Target, 2-amino-4-hydroxy-6-hydroxymethyldihydropteridine diphosphokinase, from the Terrabacteria group: MNRDLAYVALGSNLGDPLQQLRLAVQKLRRLGEVAARSSLYRSPAQGGPPGQPDYLNAVVALDPFPPYRSPLELLGALLAIEQEAGRVRRIRWEARTLDLDLLAMGSRILNSPELTLPHPRMMERAFVLAPLGEIAPDWRHPETGVGVKEALISLDQSWLERTTLGWE
Starting binder, a 70-residue minibinder: MEDFDRLDEYFSEETKIRLLRLLARAVGYDIARLAAGGSDMSDDDRDRILDKITRRLRAIEALARALARQ

The predicted pose of the binder on its target:
Amino acid sequence: MNRDLAYVALGSNLGDPLQQLRLAVQKLRRLGEVAARSSLYRSPAQGGPPGQPDYLNAVVALDPFPPYRSPLELLGALLAIEQEAGRVRRIRWEARTLDLDLLAMGSRILNSPELTLPHPRMMERAFVLAPLGEIAPDWRHPETGVGVKEALISLDQSWLERTTLGWE
Amino acid sequence: MEDFDRLDEYFSEETKIRLLRLLARAVGYDIARLAAGGSDMSDDDRDRILDKITRRLRAIEALARALARQ
């Protein structure tokens, strides 16, 4: 595991999710080098009425530029990118979502109310662990030592489709 | 203390206020998503949005308390 890499989960399920994720990665390049991008994964929304749009999910490994090696600075930048996506949605006439979640920054453990690292829900989410395991197969939770592949095996991932969609 | 992280000591008042503004807008957006979804929202979407709201409110409270101590 590269000690300095930040892992960011991306998700979208409304409007044009593919375009939302492509634009988000372009904006992440303002914050650092994009060292790796997972495949795009599709999953149905669980529960609720039929006809719910599918999610597209991915994980990106980011090597942050120095200001964004600070966890709160990176969190703020990710929040700003999410909010930029909201403005674009208004122009394009459809409600859209873009979710950017900071999963981990190297082996850092933060247990503060401002930010918890690693992300407290990541080990429960196949749509996070599958793309993470693709680009960081040796990743281990720094607090528990549980590996990404080990955690993924314990989850139902039968509904998750690794797509052939491209980033460009 | 492992849960206590002196993050507020590493950031200016301006940075804390900027983060508060960004988090507040994010919470407002998340609440709007819940309202628009109603009974048509999937359980997964509802749970994700509620989790985000809860965590972001905790972050807002922590940042606000840090500013009040100054």
């Amino acid at each position: 595991m590269n000690r300095d890499l930040a892992y960011v989960a991306l998700g979208s399920n409304l409007g044009d999710p593919l375009q939302q994720l492509r634009l988000a990665v372009q904006k992440l390049r303002r914050l650092g080098e994009v060292a790796a991008r997972s495949s795009l994964y599709r999953s149905p929304a669980q529960g609720g009425p039929p006809g719910q749009p599918d999610y597209l999910n991915a994980v990106v490994a980011l090597d942050p530029f120095p200001p964004y090696r600070s966890p709160l600075e990176l969190l703020g930048a990710l929040l700003a990118i999410e909010q930029e996506a909201g403005r674009v949605r208004r122009i394009r006439w459809e409600a859209r979502t873009l979710d950017l979640d900071l999963l981990a920054m190297g082996s850092r453990i933060l247990n503060s109310p401002e930010l918890t690292l690693p992300h407290p829900r990541m080990m429960e989410r196949a749509f996070v662990l599958a793309p993470l395991g693709e680009i960081a197969p040796d990743w281990r939770h720094p607090e528990t030592g549980v590996g990404v592949k080990e955690a993924l095996i314990s989850l139902d991932q039968s509904w998750l489709e690794r797509t052939t969609l491209g980033w460009e | 203390m492992e849960d206590f992280d002196r993050l507020d000591e590493y950031f200016s008042e301006e940075t804390k206020i900027r983060l508060l503004r960004l988090l507040a807008r994010a919470v407002g957006y998340d609440i709007a998503r819940l309202a628009a979804g109603g009974s048509d929202m999937s359980d997964d979407d509802r749970d994700r949005i509620l989790d985000k709201i809860t965590r972001r409110l905790r972050a807002i409270e922590a940042l606000a308390r840090a500013l009040a101590r100054q």

The target is an enzyme of folate biosynthesis. Every structure and every verdict on binding below comes from computation; nothing has been measured.

The binder is a bundle of three helices, and its second and third do most of the work. From helix 2, L19, L22 and L23 lie against a greasy patch of the target made by L72, G76, L79 and A80, with L7 and F11 adding to the contact at L72. R18 pairs with the target's E73, and R33 with its D99. On helix 3, K52 sits among three target acids, E82, D99 and D101, while R56 also reaches E82. D51 pairs with the target's R121, R55 hydrogen-bonds to H119, and R48 rests on F127. The start of helix 3 meets the target loop at Q46 and G47, and its far end, A59, A62 and L63, lies along P113 and E114. This starting binder is the first template; each mutant is compared with the template of the moment.

Mutant 1: E2→S + R18→L + D40→G

Q: With respect to the target, does this mutant bind more tightly than the template?

A: No; binding is predicted to be weaker, and the template stays. R18, on helix 2, loses its salt bridge with the target's E73, and L18 finds no steady partner. Residue 2 touches nothing before or after. In the loop before helix 3, G40 keeps the hydrogen bond to Q52, which comes from the binder's backbone. The lost charge pair is a plausible reason, since leucine cannot answer an acid.

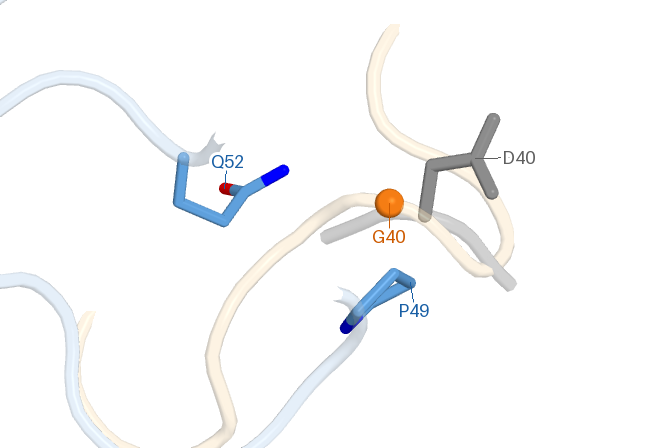
Close-up of D40→G near the target's P49 and Q52, with the old side chain gray, the new one orange and the target's residues blue. These views use one predicted model apiece and draw its polar contacts as dashes; the text counts only contacts that most of the models share.

Mutant 2: E2→D + L7→K

Q: In which direction do these substitutions shift affinity for the target?

A: Downward; affinity is expected to drop, so the template is unchanged. L7, on helix 1, rests on the target's L72, whereas K7 makes no steady contact. D2 is as idle as E2. A charged lysine probably suits the greasy surface around L72 poorly.

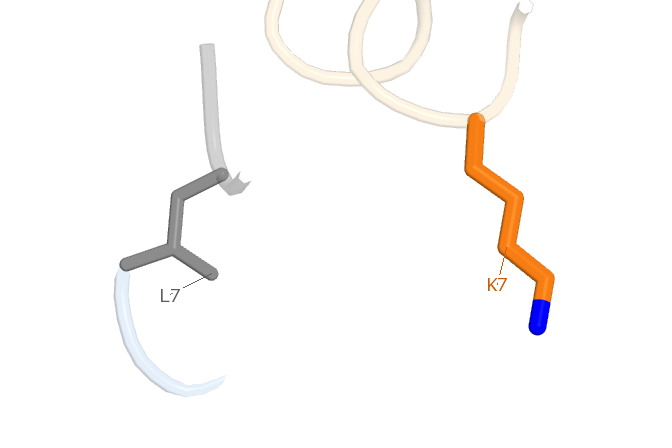
Close-up of L7→K, with the old binder laid onto the new pose and no target residue close enough to be drawn.

Mutant 3: D40→E + D44→S + K52→E

Q: Where does this mutant stand relative to the template in binding the target?

A: Far behind it, by prediction; the template holds. The model finds no trustworthy placement for this complex, so new contacts cannot be read. In the template, D40 bonds to Q52 through its backbone, D44 meets Q46, and K52, on helix 3, pairs with the target's E82, D99 and D101. Putting an acid among those three acids likely creates repulsion, though three substitutions arrive together.

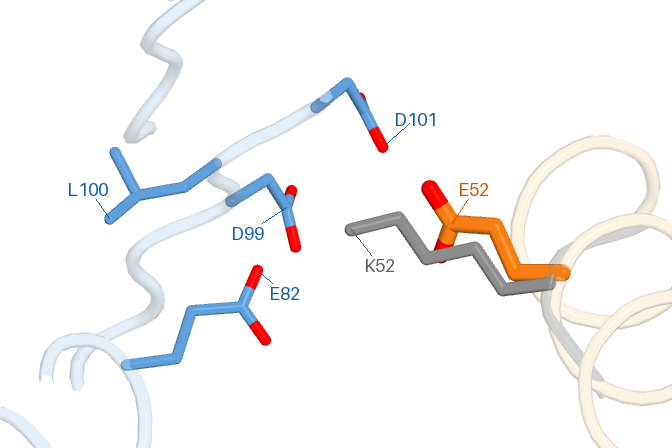
Close-up of K52→E, with the variant laid onto the earlier design's pose, near the target's E82, D99, L100 and D101.

Mutant 4: D44→F + R56→Y

Q: Does this mutant bind the target more tightly than the template?

A: Yes, it is predicted to bind more tightly, and both substitutions carry forward into a new template. At the start of helix 3, F44 keeps the backbone bond with the target's Q46 and adds contact with Y55 and F127. Further along, Y56 gives up R56's salt bridge with E82 and leans on L79 instead. Extra nonpolar and aromatic contact may explain the gain, but the pair is not separated.

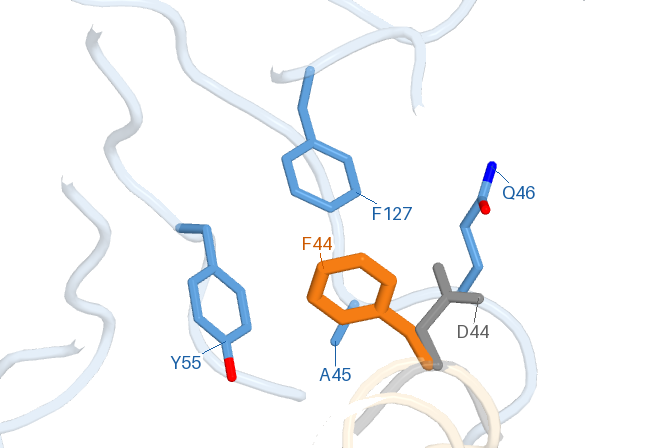
Close-up of D44→F near the target's A45, Q46, Y55 and F127.

Mutant 5: F11→L + D40→G + F44→M

Q: Which way do these substitutions move affinity for the target?

A: Upward; affinity likely rises, and the template now carries L11, G40 and M44. L11 still rests on the target's L72, and G40 keeps its backbone bond to Q52. M44 leaves Q46 and Y55 but holds F127 and adds W159. Elsewhere, T15 loses a hydrogen bond to E73 and D30 a salt bridge with R96. The contacts do not clearly explain the improvement, and none of the three can claim it.

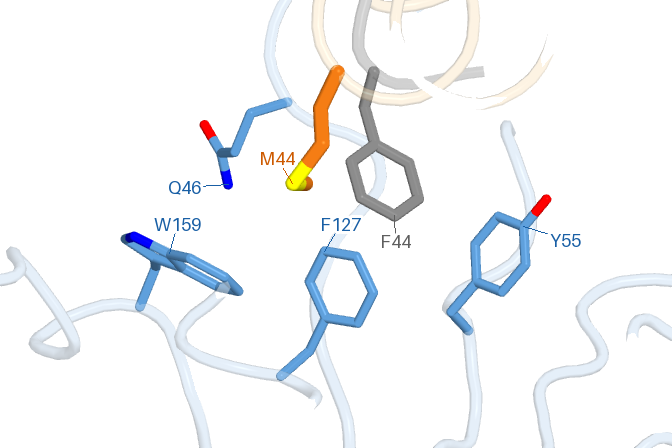
Close-up of F44→M near the target's Q46, Y55, F127 and W159.

Mutant 6: L19→M + A26→L

Q: Where does this mutant stand relative to the template in binding the target?

A: Behind it, by prediction; the template stays. On helix 2, M19 trades the target's L72 for L75 and G76, while L26 gains contact with L79, E82 and R96. Around them, L22 loses G76 and its backbone bond to Q83, and R33 loses its salt bridge with D99. The larger L26 may disturb these neighbors, so new contact does not guarantee a better fit.

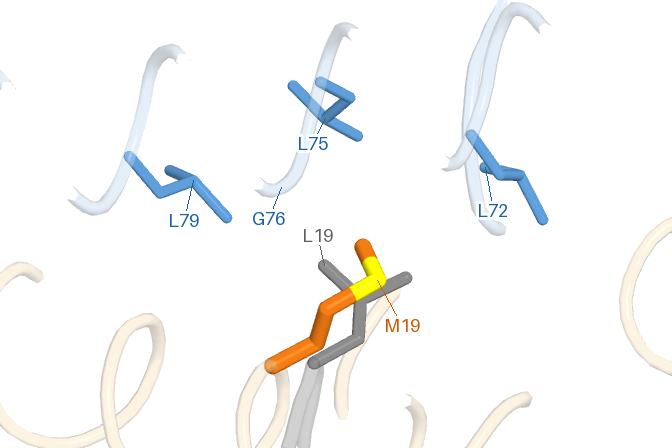
Close-up of L19→M near the target's L72, L75, G76 and L79.

Mutant 7: D3→E + F4→S

Q: With respect to the target, does this mutant bind more tightly than the template?

A: No, binding is predicted to be essentially unchanged, and the template is kept. E3, near the binder's start, now touches the target's L110, where D3 reaches nothing. F4 only grazes R108, and S4 only grazes N111 and S112. Since F4 has so little contact to lose, its removal probably costs little.

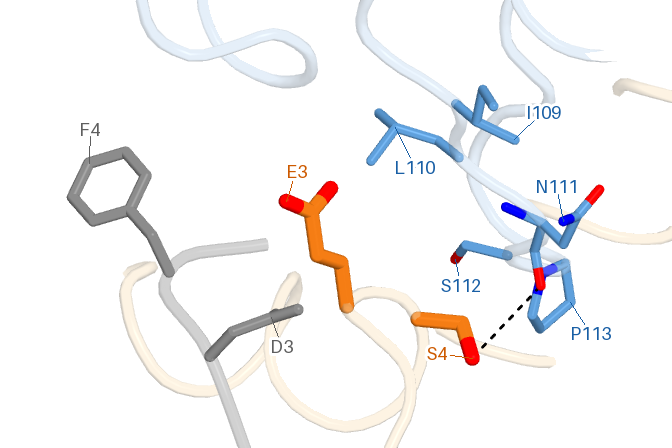
Close-up of F4→S and D3→E, with the old binder laid onto the new pose, near the target's I109, L110, N111, S112 and P113.

Mutant 8: T15→R + K52→M

Q: In which direction is affinity for the target expected to move?

A: Downward, and by a large margin, in the prediction; the template stays. On helix 2, R15 gains a salt bridge with the target's E73. On helix 3, K52 loses its salt bridges with E82 and D99, and M52 merely brushes R96 and D99. Methionine has no charge to offer those acids, which likely outweighs the new pair at E73.

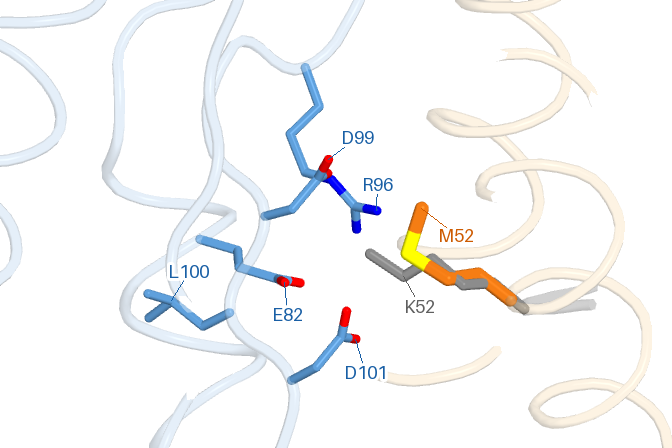
Close-up of K52→M near the target's E82, R96, D99, L100 and D101.

Mutant 9: L23→V + A59→Y

Q: Where does this mutant rank against the template as a binder of the target?

A: Far behind, by prediction, and the template is unchanged. The shorter V23, on helix 2, has only a light touch on the target's L79. Y59, on helix 3, reaches L75 and L115 as well as P113 and E114, but the backbone bond A59 shares with P113 is gone. K52 also ends up near R96, a like charge. Tyrosine may simply be too bulky for the place of an alanine.

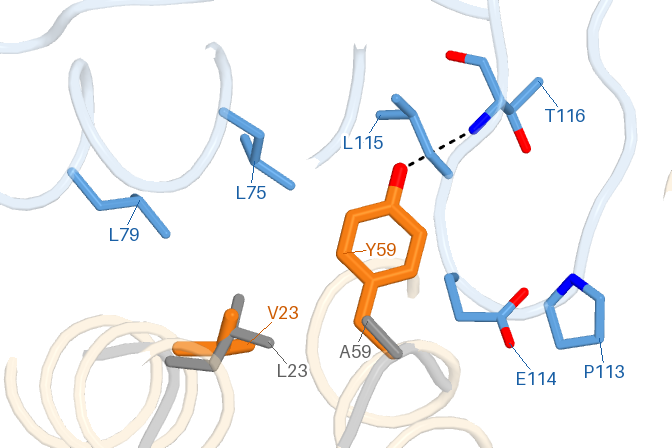
Close-up of A59→Y and L23→V near the target's L75, L79, P113, E114, L115 and T116.

Mutant 10: Y29→S + L63→V

Q: Does this mutant bind the target more tightly than the template?

A: No; predicted binding is about the same, and the template remains. Y29, on helix 2, lightly touches the target's A95, R96 and T97, and S29 lightly touches W93. Near the end of helix 3, V63 holds E114 more loosely than L63. L7 gains L110 while M44 loses W159. Both substitutions fall where contact is modest, which may be why little changes.

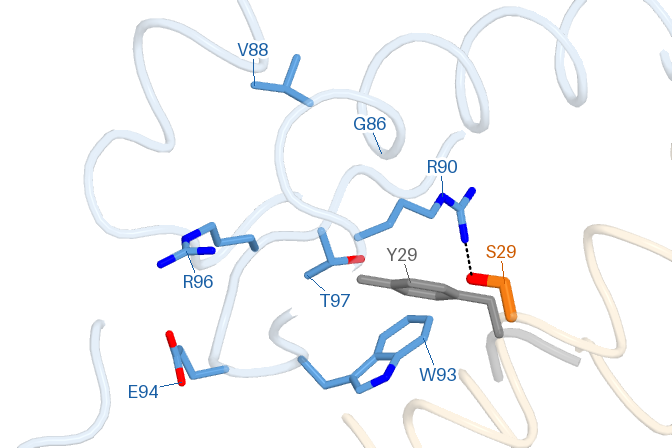
Close-up of Y29→S near the target's G86, V88, R90, W93, E94, R96 and T97.

Mutant 11: D5→W + R48→E

Q: Which way do these substitutions shift affinity for the target?

A: Downward; affinity likely drops, and the template stays. On helix 3, R48 bonds to the target's Y55 and rests on F127. E48 pairs with R125 instead, while D51 loses its own salt bridge with R125 and M44 loses F127 and W159. W5, on helix 1, has no steady contact. The reversed charge seems to gain one pair at the expense of others.

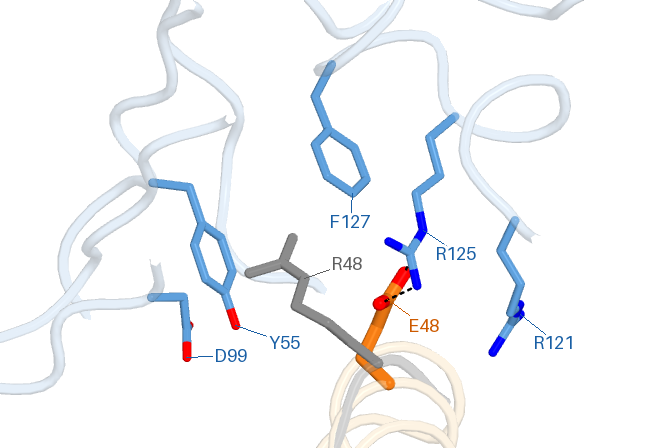
Close-up of R48→E near the target's Y55, D99, R121, R125 and F127.

Mutant 12: A36→E + R58→H + A62→F

Q: Where does this mutant stand relative to the template in binding the target?

A: Behind it, by prediction; no substitution is kept. At the end of helix 2, A36 rests on the target's W93, but E36 only skims R92 and W93. H58 touches P113 as faintly as R58 does, and F62 meets the same P113 and E114 as A62. D43 regains its backbone bond with Q46. These contacts do not clearly account for the drop.

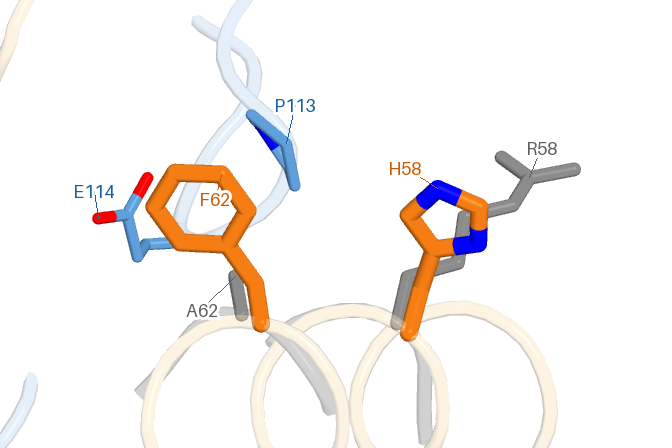
Close-up of A62→F and R58→H near the target's P113 and E114.

Mutant 13: G40→N + D45→I + A59→N

Q: With respect to the target, does this mutant bind more tightly than the template?

A: No; weaker binding is predicted, and the template holds. N40 keeps the backbone bond to the target's Q52, and I45 settles more firmly on Y55. N59 replaces the backbone bond with P113 by side-chain bonds to the backbone of P113 and E114. On paper little is lost, so the contacts leave the result unexplained.

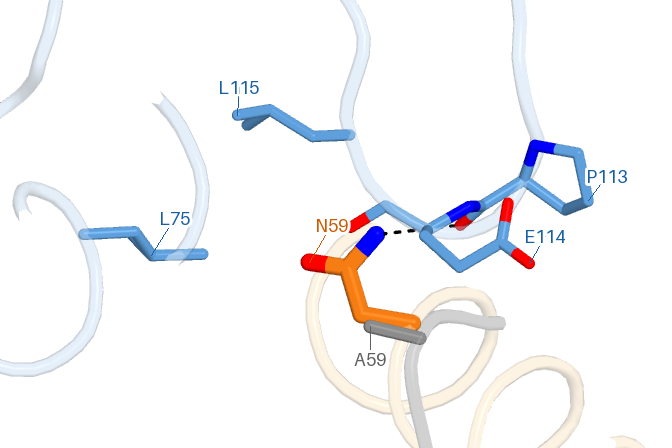
Close-up of A59→N near the target's L75, P113, E114 and L115.

Mutant 14: R25→P + R55→K

Q: In which direction do these substitutions shift affinity for the target?

A: Sharply downward, by prediction; the template stays. No reliable arrangement of the complex emerges. In the template, R25 lies on the target's Q83 from helix 2, and R55, on helix 3, pairs with D101 and contacts H119 and P120. Proline tends to break helices, a likely cause here, so the cost of lysine at 55 cannot be judged.

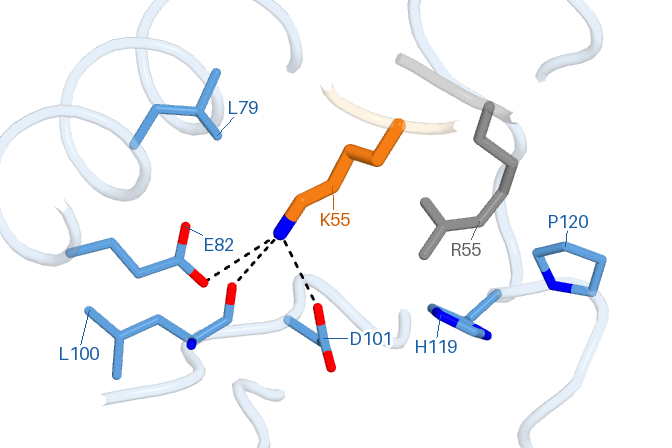
Close-up of R55→K near the target's L79, E82, L100, D101, H119 and P120.

Mutant 15: L22→F + D51→P + R58→Q

Q: Where does this mutant rank against the template as a binder of the target?

A: Far behind, in the prediction, and the template is retained. Again the model cannot settle on a pose. L22 sits on the target's G76, L79 and A80, and D51 pairs with R121 and R125, while R58 has only a faint contact with P113. Proline within helix 3 is a probable culprit, and it also removes an acid facing two arginines.

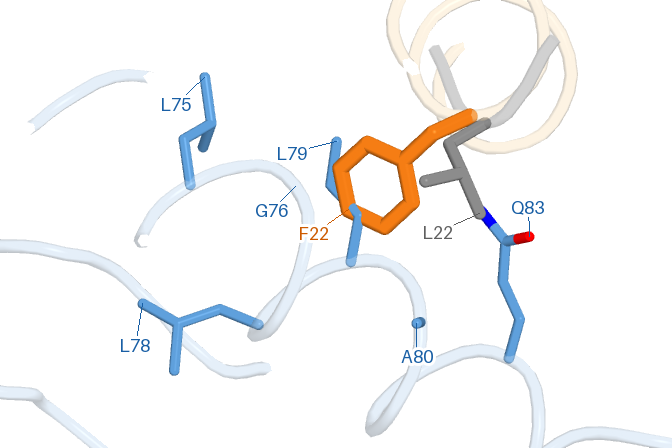
Close-up of L22→F, with the variant laid onto the earlier design's pose, near the target's L75, G76, L78, L79, A80 and Q83.

Mutant 16: R25→V + Y29→S

Q: Does this mutant bind the target more tightly than the template?

A: No, binding is predicted to be essentially unchanged; the template stays. V25 still rests on the target's Q83, as R25 does. S29 now hydrogen-bonds through its side chain to the backbone of E94. K52 also pairs with D101. Arginine's charge has no partner at position 25, which may be why valine can stand in for it.

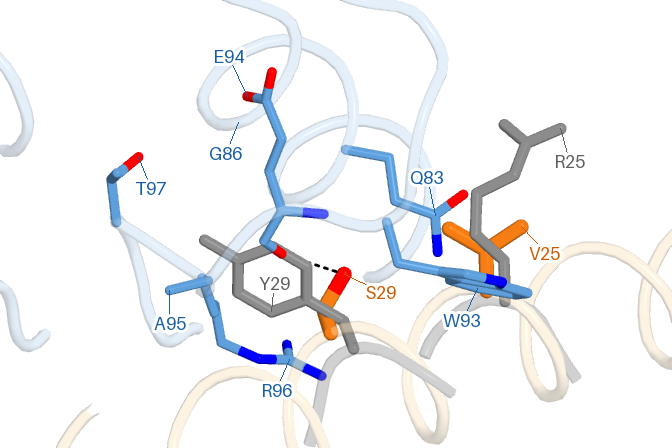
Close-up of Y29→S and R25→V near the target's Q83, G86, W93, E94, A95, R96 and T97.

Mutant 17: F4→L + E9→R + R55→Y

Q: Which way is affinity for the target expected to go?

A: Downward; affinity likely drops, and the template is unchanged. On helix 3, Y55 loses R55's salt bridge with the target's D101 and its contacts with H119. It touches L115 and P120 and bonds to the backbone of T116 instead. L4 grazes R108 as F4 does, and R9 is as free as E9. Losing a positive charge beside D101 is a reasonable explanation.

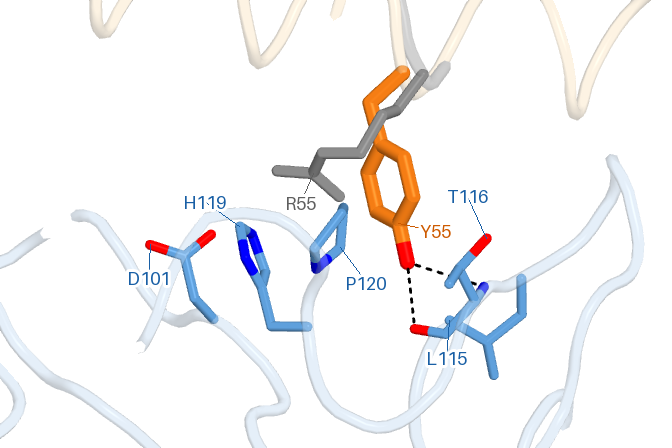
Close-up of R55→Y near the target's D101, L115, T116, H119 and P120.

Mutant 18: L11→N + R25→Y + D47→W

Q: Where does this mutant stand relative to the template in binding the target?

A: Level with it, by prediction, so the template stays. N11 has a weaker hold on the target's L72, and Y25 still lies on Q83. On helix 3, W47 gives up D47's salt bridge with R121 but rests against the same residue. M44 loses F127 and W159, while T15 gains a bond to E73. Gains and losses may roughly cancel.

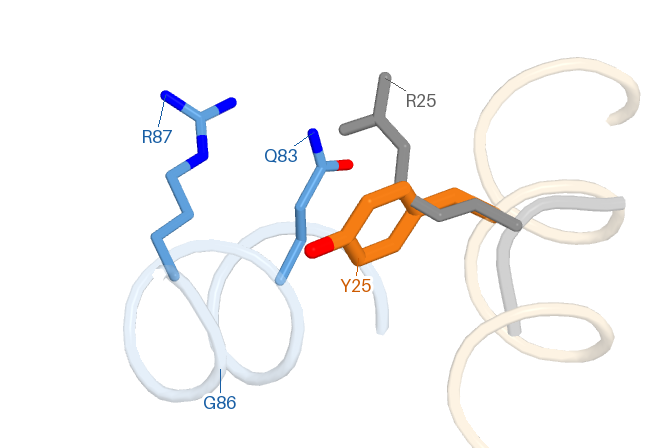
Close-up of R25→Y near the target's Q83, G86 and R87.

The best design

The best design is the template set by mutant 5, and it is predicted to bind better than the starting binder. It differs by F11→L, D40→G, D44→M and R56→Y.

Best design: MEDFDRLDEYLSEETKIRLLRLLARAVGYDIARLAAGGSGMSDMDRDRILDKITRYLRAIEALARALARQ

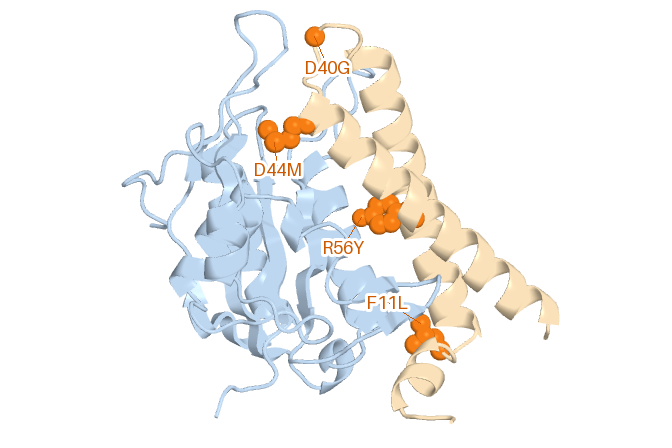
The whole final complex, with the target pale blue, the binder pale orange and the side chains that differ from the start as orange spheres.

What this target wants from a binder

The predictions favor a positive charge at the middle of helix 3. K52 faces the target's E82 and D99, and both mutants that replace it, with an acid or with methionine, fall far behind, though each carries other substitutions. R48 and R55 look worth keeping as well: glutamate at 48 and tyrosine at 55 each come with weaker predicted binding, again in company.

The patch around L72, G76 and L79 calls for nonpolar side chains of the right size. Every mutant that alters L7, L19, L22 or L23 ranks lower, even when the replacement is itself nonpolar. Position 44 seems to favor a large nonpolar residue that can reach F127, as phenylalanine and methionine both appear in improved mutants.

Beside P113 and E114, small residues look safest: larger ones at 59 and 62 appear only in mutants that lose ground. Position 40 holds Q52 through its backbone, so that bond survives glycine and asparagine alike.

Some positions are forgiving. R25 can become valine or tyrosine, and Y29 serine, with little predicted change. Proline inside helix 2 or 3 is the thing to avoid, since both mutants that contain it lose a credible pose.